A tryptophan in a loop marked one end of the binding site on the target, a YbgC/FadM family acyl-CoA thioesterase from Actinomycetota. From there the site ran along the edge of a β-strand and across a neighbouring helix. All structures and outcomes described here came from computational prediction, and none was measured.

Target sequence: MPAFTYSLRVRFNECDPQRVAFNANYLTYIDIAITDLYRQHFDDSYAEVMESNGVDVVVAEANLKFLAPARFDEEIEVAITVERLGNTSMEVSSLISRDGEALVTAELRYVFVDIATWEKTPIPAPIRETMAKFGPA

Starting minibinder, 73 residues: SNLVVVKVEVAPNPDNPEALAAAEPRRTESETVKMDSGGIMSKILELMSKFHGLTKPGGYVINVRVYDADDPQ

Predicted starting complex, target first:
Amino acid sequence: MPAFTYSLRVRFNECDPQRVAFNANYLTYIDIAITDLYRQHFDDSYAEVMESNGVDVVVAEANLKFLAPARFDEEIEVAITVERLGNTSMEVSSLISRDGEALVTAELRYVFVDIATWEKTPIPAPIRETMAKFGPA
Amino acid sequence: SNLVVVKVEVAPNPDNPEALAAAEPRRTESETVKMDSGGIMSKILELMSKFHGLTKPGGYVINVRVYDADDPQ
């Protein structure tokens, strides 16, 4: 399965005075890419998909490796791969690149929770089915 | 309401021999917040923002862990 990809251009307010993107923004870029994945593959926004399934998704773990900086006004590609779908958790990897150069690699573990109880809950079937399409193979 | 701990650590990149040789100390920030997805993400971003003055790009990794305040892992 090919990775889901999202492209964006680094904005001025996302950068430090040396025009390098702040490290925290790379996690934001990954979040934006995943949100867009939901928008493209469901007929509803991320929020509507989560609400209709009675769940929310929280980050339980993330590891980010910063290899090279993204700079103001550069176009970057955020690639998303769903590495594993567990019962209540989803493991995602991301490669952020510029013209084929790796900038950031990330590994994230998300946990689905019931919106009413905030206890861990199985991945809803519609979400599981869709996310399985972006697996490593 | 339920509480979680958001812990953010900066450590030398284990895949970069120069970073390991420099042996820079690990830095950790943590804070307890109410369990909700928006609040957790906002806290992660806030804590990551505290790590200014890092050395060269490629020299470090950032590790994030979020866990129940009553069951630290």

The binder's third strand paired with the target strand from Ala60 to Phe66. Its second helix rested on target Ala24, Leu27, Val58 and Val59, and the preceding loop met the tryptophan, Trp118. Each mutant was compared with the parent sequence, meaning the best design up to that point.

## D36Q

Replacing binder Asp36 with glutamine was predicted to be harmless, but offered no gain and was not kept. The aspartate had leaned on target Trp118, which the glutamine only grazed. Hydrogen bonds from binder Ser37 to target Asp56 and from binder Tyr60 to target Asn23 also disappeared, at no evident cost.

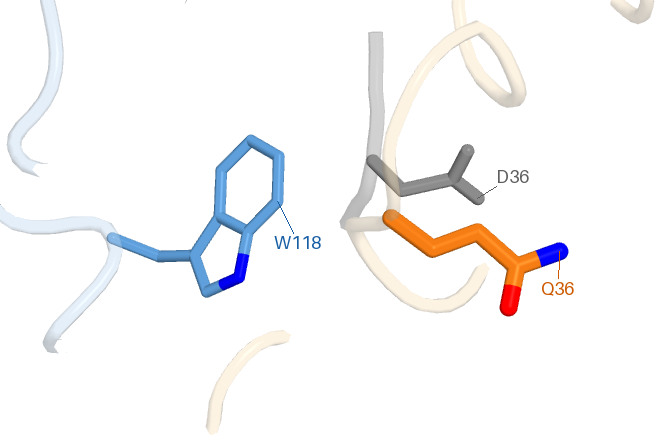
D36Q beside target Trp118, with the old side chain in gray, the new one in orange and the target in blue. Here and below, any dashes link polar atoms that lie close in one sampled model; only those that persist from model to model count as bonds in the text.

## M48L

The M48L mutant, altered in the second helix, was predicted to bind more weakly. Leucine touched target Ala24 and Leu27 just as methionine had, so the contacts did not explain the loss. Methionine stayed.

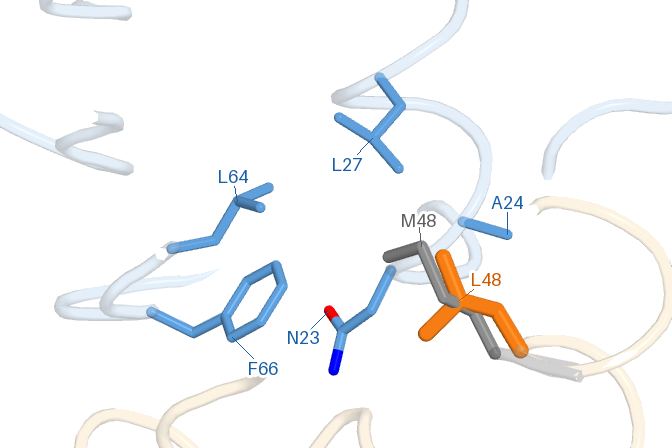
M48L among target Asn23, Ala24, Leu27, Leu64 and Phe66.

## M48Y

Tyrosine at the same position was predicted to impair binding severely. It kept methionine's partners, reached target Asn23 and Phe66, and hydrogen-bonded to the Asn23 backbone. Binder Tyr60, however, lost its hydrogen bond to Asn23 and its packing against Phe66. The bulky ring may have made its contacts at a neighbour's expense.

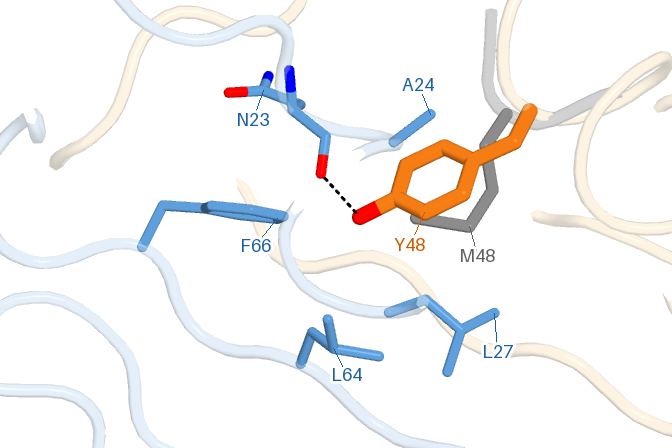
M48Y with target Asn23, Ala24, Leu27, Leu64 and Phe66.

## D15E

The predicted effect of D15E, in a binder loop, was neutral. Glutamate formed the same salt bridge with target Lys65 as aspartate, suggesting that the pairing tolerated an extra methylene group. The parent sequence stood.

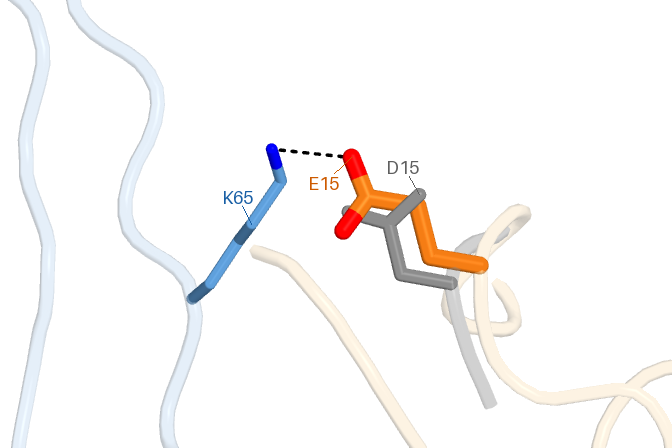
D15E next to target Lys65.

## H52L

H52L, in the second helix, left predicted binding about the same. Histidine had made no consistent contact with the target, whereas leucine settled against target Phe22. This added hydrophobic contact brought no clear advantage, and histidine was retained.

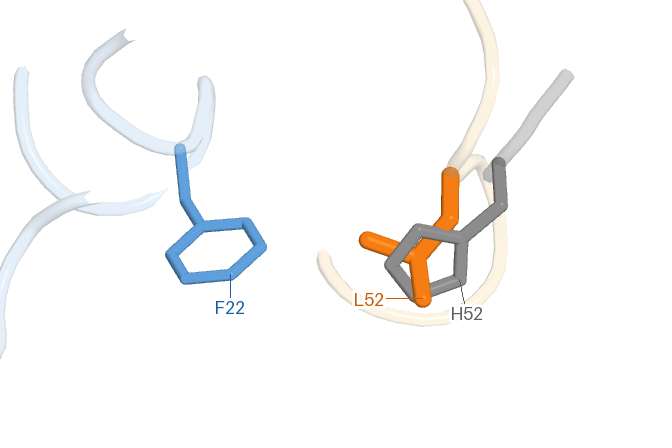
H52L near target Phe22.

## D36T

Threonine in place of binder Asp36 was predicted to be harmless, though it was not adopted. Both residues lay against target Trp118. Together with the glutamine mutant, this suggested that the loop did not need a negative charge here.

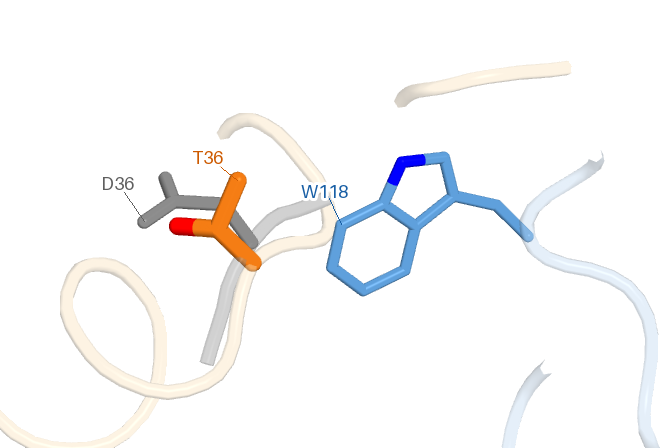
D36T alongside target Trp118.

## R65T

The third-strand change R65T had a neutral predicted effect. Arginine had only brushed target Ala60 and Glu61, and threonine brushed Ala60 alone. Binder Tyr60 lost the same contacts with target Asn23 and Phe66 as in M48Y, so those losses alone probably did not account for that mutant's steep decline.

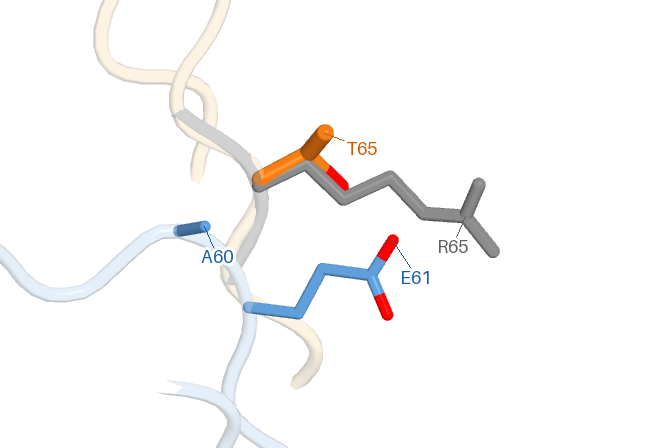
R65T opposite target Ala60 and Glu61.

## R65L

The R65L mutant was predicted to bind about as tightly as the parent sequence. Leucine made fuller contact with target Glu61 than arginine had, yet charged, polar and hydrophobic residues all fared alike here. The starting design remained the parent sequence.

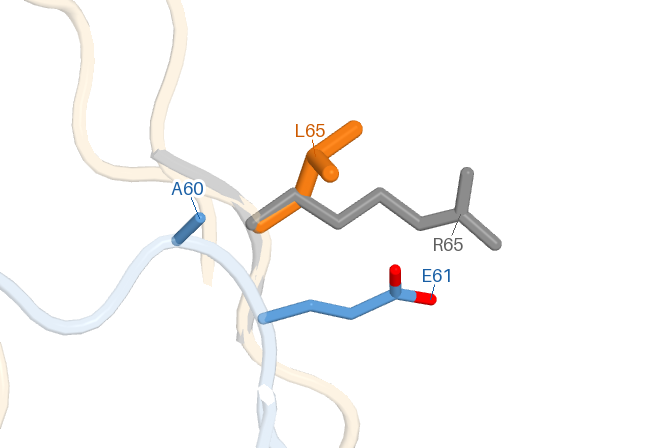
R65L with target Ala60 and Glu61.

## M35K

M35K, in the loop before the second helix, was predicted to improve binding and was carried forward. Lysine rested on target Trp118, as methionine had. It offers a similarly long, unbranched chain but ends in a positive charge, which might have suited the aromatic ring or nearby target Asp56, although it formed no salt bridge.

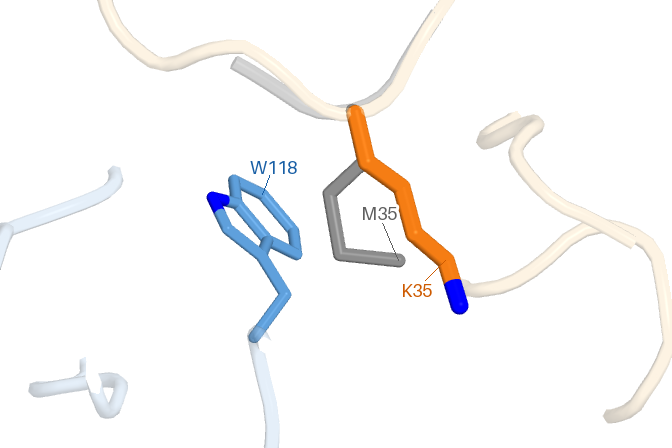
M35K against target Trp118.

## M48I

In the new parent sequence, M48I was predicted to be harmless. Methionine had touched target Ala24, Leu27 and Leu64 in this background, while isoleucine met Asn23 and Ala24. Binder His52 lost a contact it had acquired with target Phe22. The contacts did not reveal why isoleucine was tolerated when leucine had not been, and Met48 was kept.

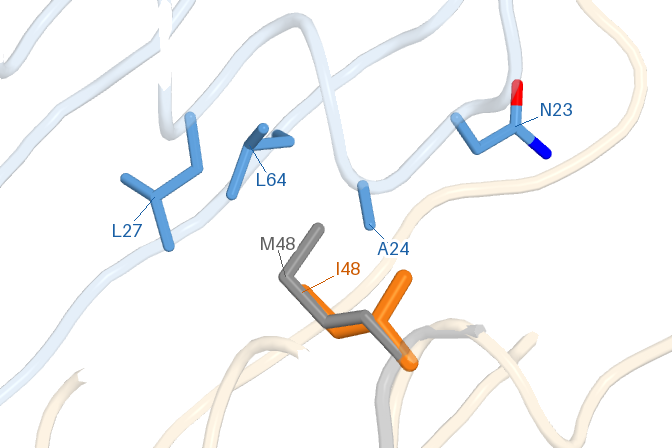
M48I amid target Asn23, Ala24, Leu27 and Leu64.

## Y60W

Exchanging binder Tyr60 for tryptophan made little predicted difference and was not retained. In this parent sequence the third-strand tyrosine only skimmed target Leu64, Lys65 and Phe66, and the larger ring did no more. Binder His52 again parted from target Phe22.

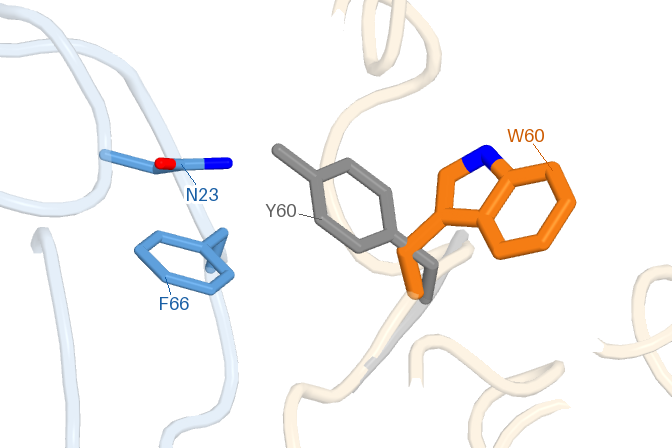
Y60W near target Asn23 and Phe66.

## L45K

The L45K mutant was predicted to bind more tightly and became the parent sequence, with Lys35 still in place. From the second helix, leucine had covered target Ala24 and Leu27. Lysine preserved that packing, added contact and a hydrogen bond with target Thr28, and formed a salt bridge with target Asp31. Its hydrocarbon stem apparently stood in for leucine while its amine reached the polar rim of the patch.

Elsewhere, binder Lys56 gained a salt bridge, a hydrogen bond and packing with target Asp16, Gln18 and Val20, respectively. Binder Asp15 lost its salt bridge to target Lys65, and binder Gly58 its backbone hydrogen bond to target Phe66. The benefit may therefore have extended beyond the local contacts.

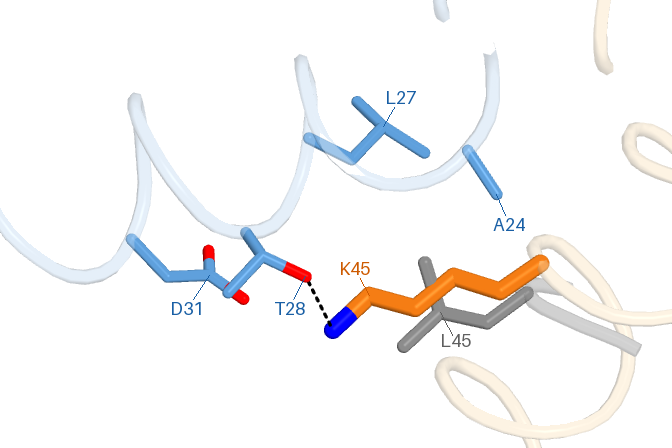
L45K facing target Ala24, Leu27, Thr28 and Asp31.

## K35T

The predicted effect of K35T was strongly negative. Threonine still touched target Trp118, so contact alone did not explain the result. A short, branched, neutral residue presumably could not supply lysine's reach or charge.

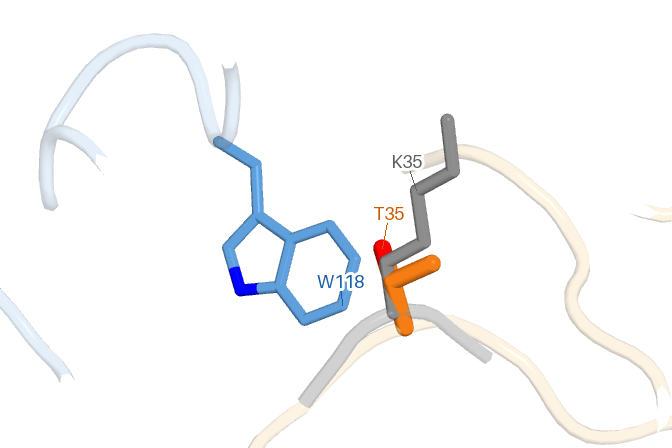
K35T beside target Trp118.

## Y60E

Y60E was predicted to be harmful. In this parent sequence, binder Tyr60 shared a backbone hydrogen bond with target Phe66, whereas glutamate made only glancing contact with that strand. Binder His52 and Thr55 lost hydrogen bonds to target Asn23, and Thr55 also left Phe66. New contacts from binder Phe51 and Leu54 and a restored salt bridge from binder Asp15 evidently did not compensate.

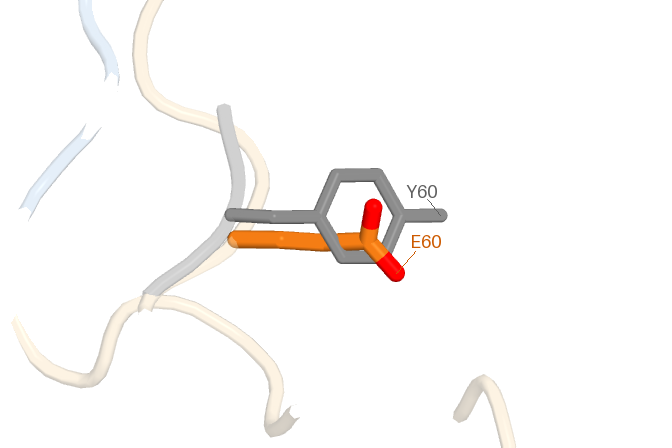
Y60E, with no target residue close enough to be drawn.

## I44L

The second-helix change I44L was predicted to impair binding. Isoleucine had rested on Val59 in the target strand, while leucine met Leu27 in the target helix instead. Since these side chains are isomers, the position of the branch probably mattered. The salt bridge from binder Asp15 returned without rescuing the mutant.

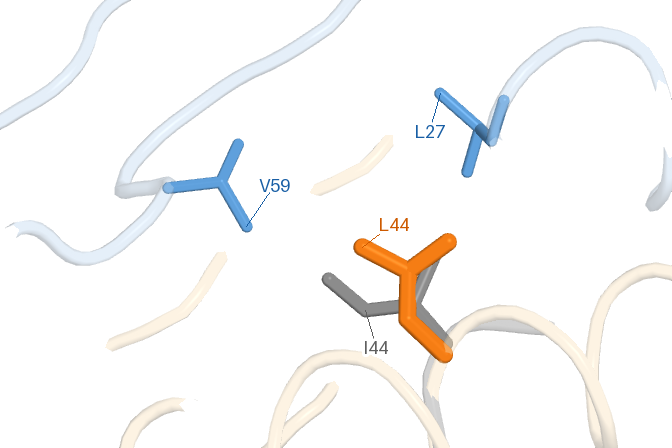
I44L with target Leu27 and Val59.

## K35W

With K35W, the binder was predicted to bind far more weakly. Tryptophan spread beyond target Trp118 onto Val58 and Val113, and binder Asp15 and Gly58 regained their earlier bonds. However, binder Lys45 lost its salt bridge to target Asp31, and binder Met48 and His52 lost hydrogen bonds to target Asn23 and Asp16. Trading a flexible cation for a rigid ring may have unsettled the helix.

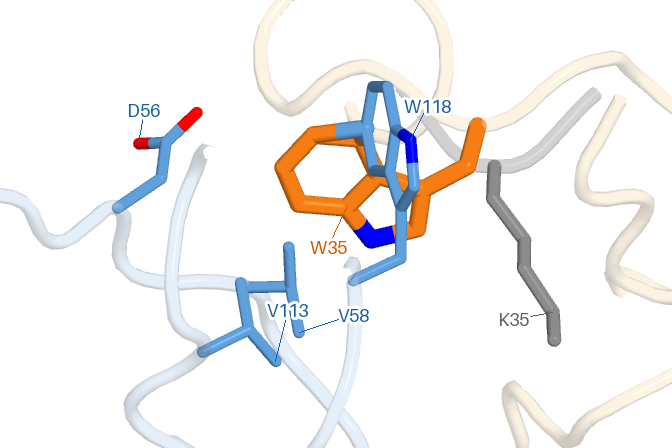
K35W among target Asp56, Val58, Val113 and Trp118.

## S37R

S37R, at the start of the second helix, had a negative predicted effect. Serine had hydrogen-bonded to target Asp56. Arginine instead lay across target Tyr46, Asp56, Val57 and Val58, bonding to Tyr46 and the Val57 backbone. Farther away, binder Gly59 and Tyr60 lost their backbone bonds to target Phe66, and binder Lys56 left target Val20. Accommodating the larger residue perhaps strained the strand pairing.

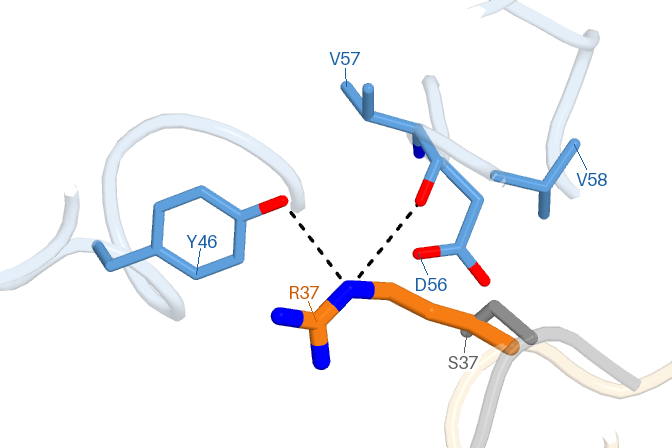
S37R with target Tyr46, Asp56, Val57 and Val58.

## The resulting design

The best design carried M35K and L45K. It was predicted to bind far more tightly than the starting design, and its interface was modelled with confidence.

Final sequence: SNLVVVKVEVAPNPDNPEALAAAEPRRTESETVKKDSGGIMSKIKELMSKFHGLTKPGGYVINVRVYDADDPQ

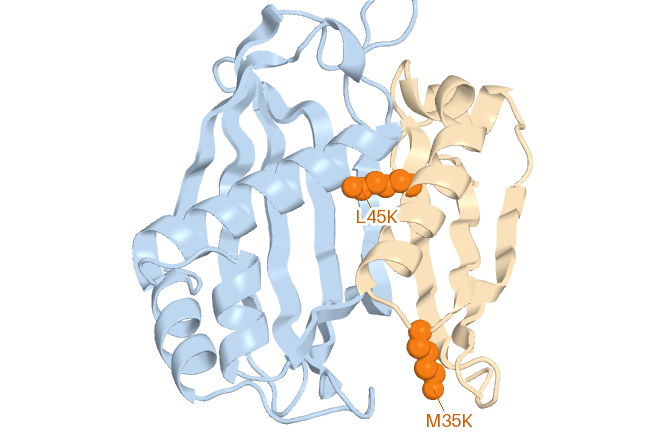
The final complex, with the target in pale blue, the binder in pale orange and the M35K and L45K side chains as orange spheres.

The predictions favored a binder that extended the target's sheet and laid a helix beside it. The backbones of binder Gly59, Tyr60, Ile62, Val64 and Val66 paired with target Phe66, Leu64, Ala62 and Ala60, and the isoleucine and valines added hydrophobic packing. Along the binder helix, the preferred residues were a small hydrogen-bonding serine at 37, isoleucine at 44 against target Val59, and methionine or isoleucine at 48 against target Ala24. Binder His52, Thr55 and Lys56 engaged the target between Asp16 and Asn23.

Long, flexible, positively charged lysine was favored at binder position 35, against target Trp118, and at 45, where it spanned hydrophobic Leu27 and acidic Asp31 on the target. Binder positions 15, 36, 52 and 65 tolerated the changes tried in the starting design, and position 60 accepted either tyrosine or tryptophan. The predictions argued against threonine at 35, leucine at 44 or 48, and glutamate at 60. They also disfavored tryptophan at 35, arginine at 37 and tyrosine at 48, each of which touched more of the target yet weakened predicted binding.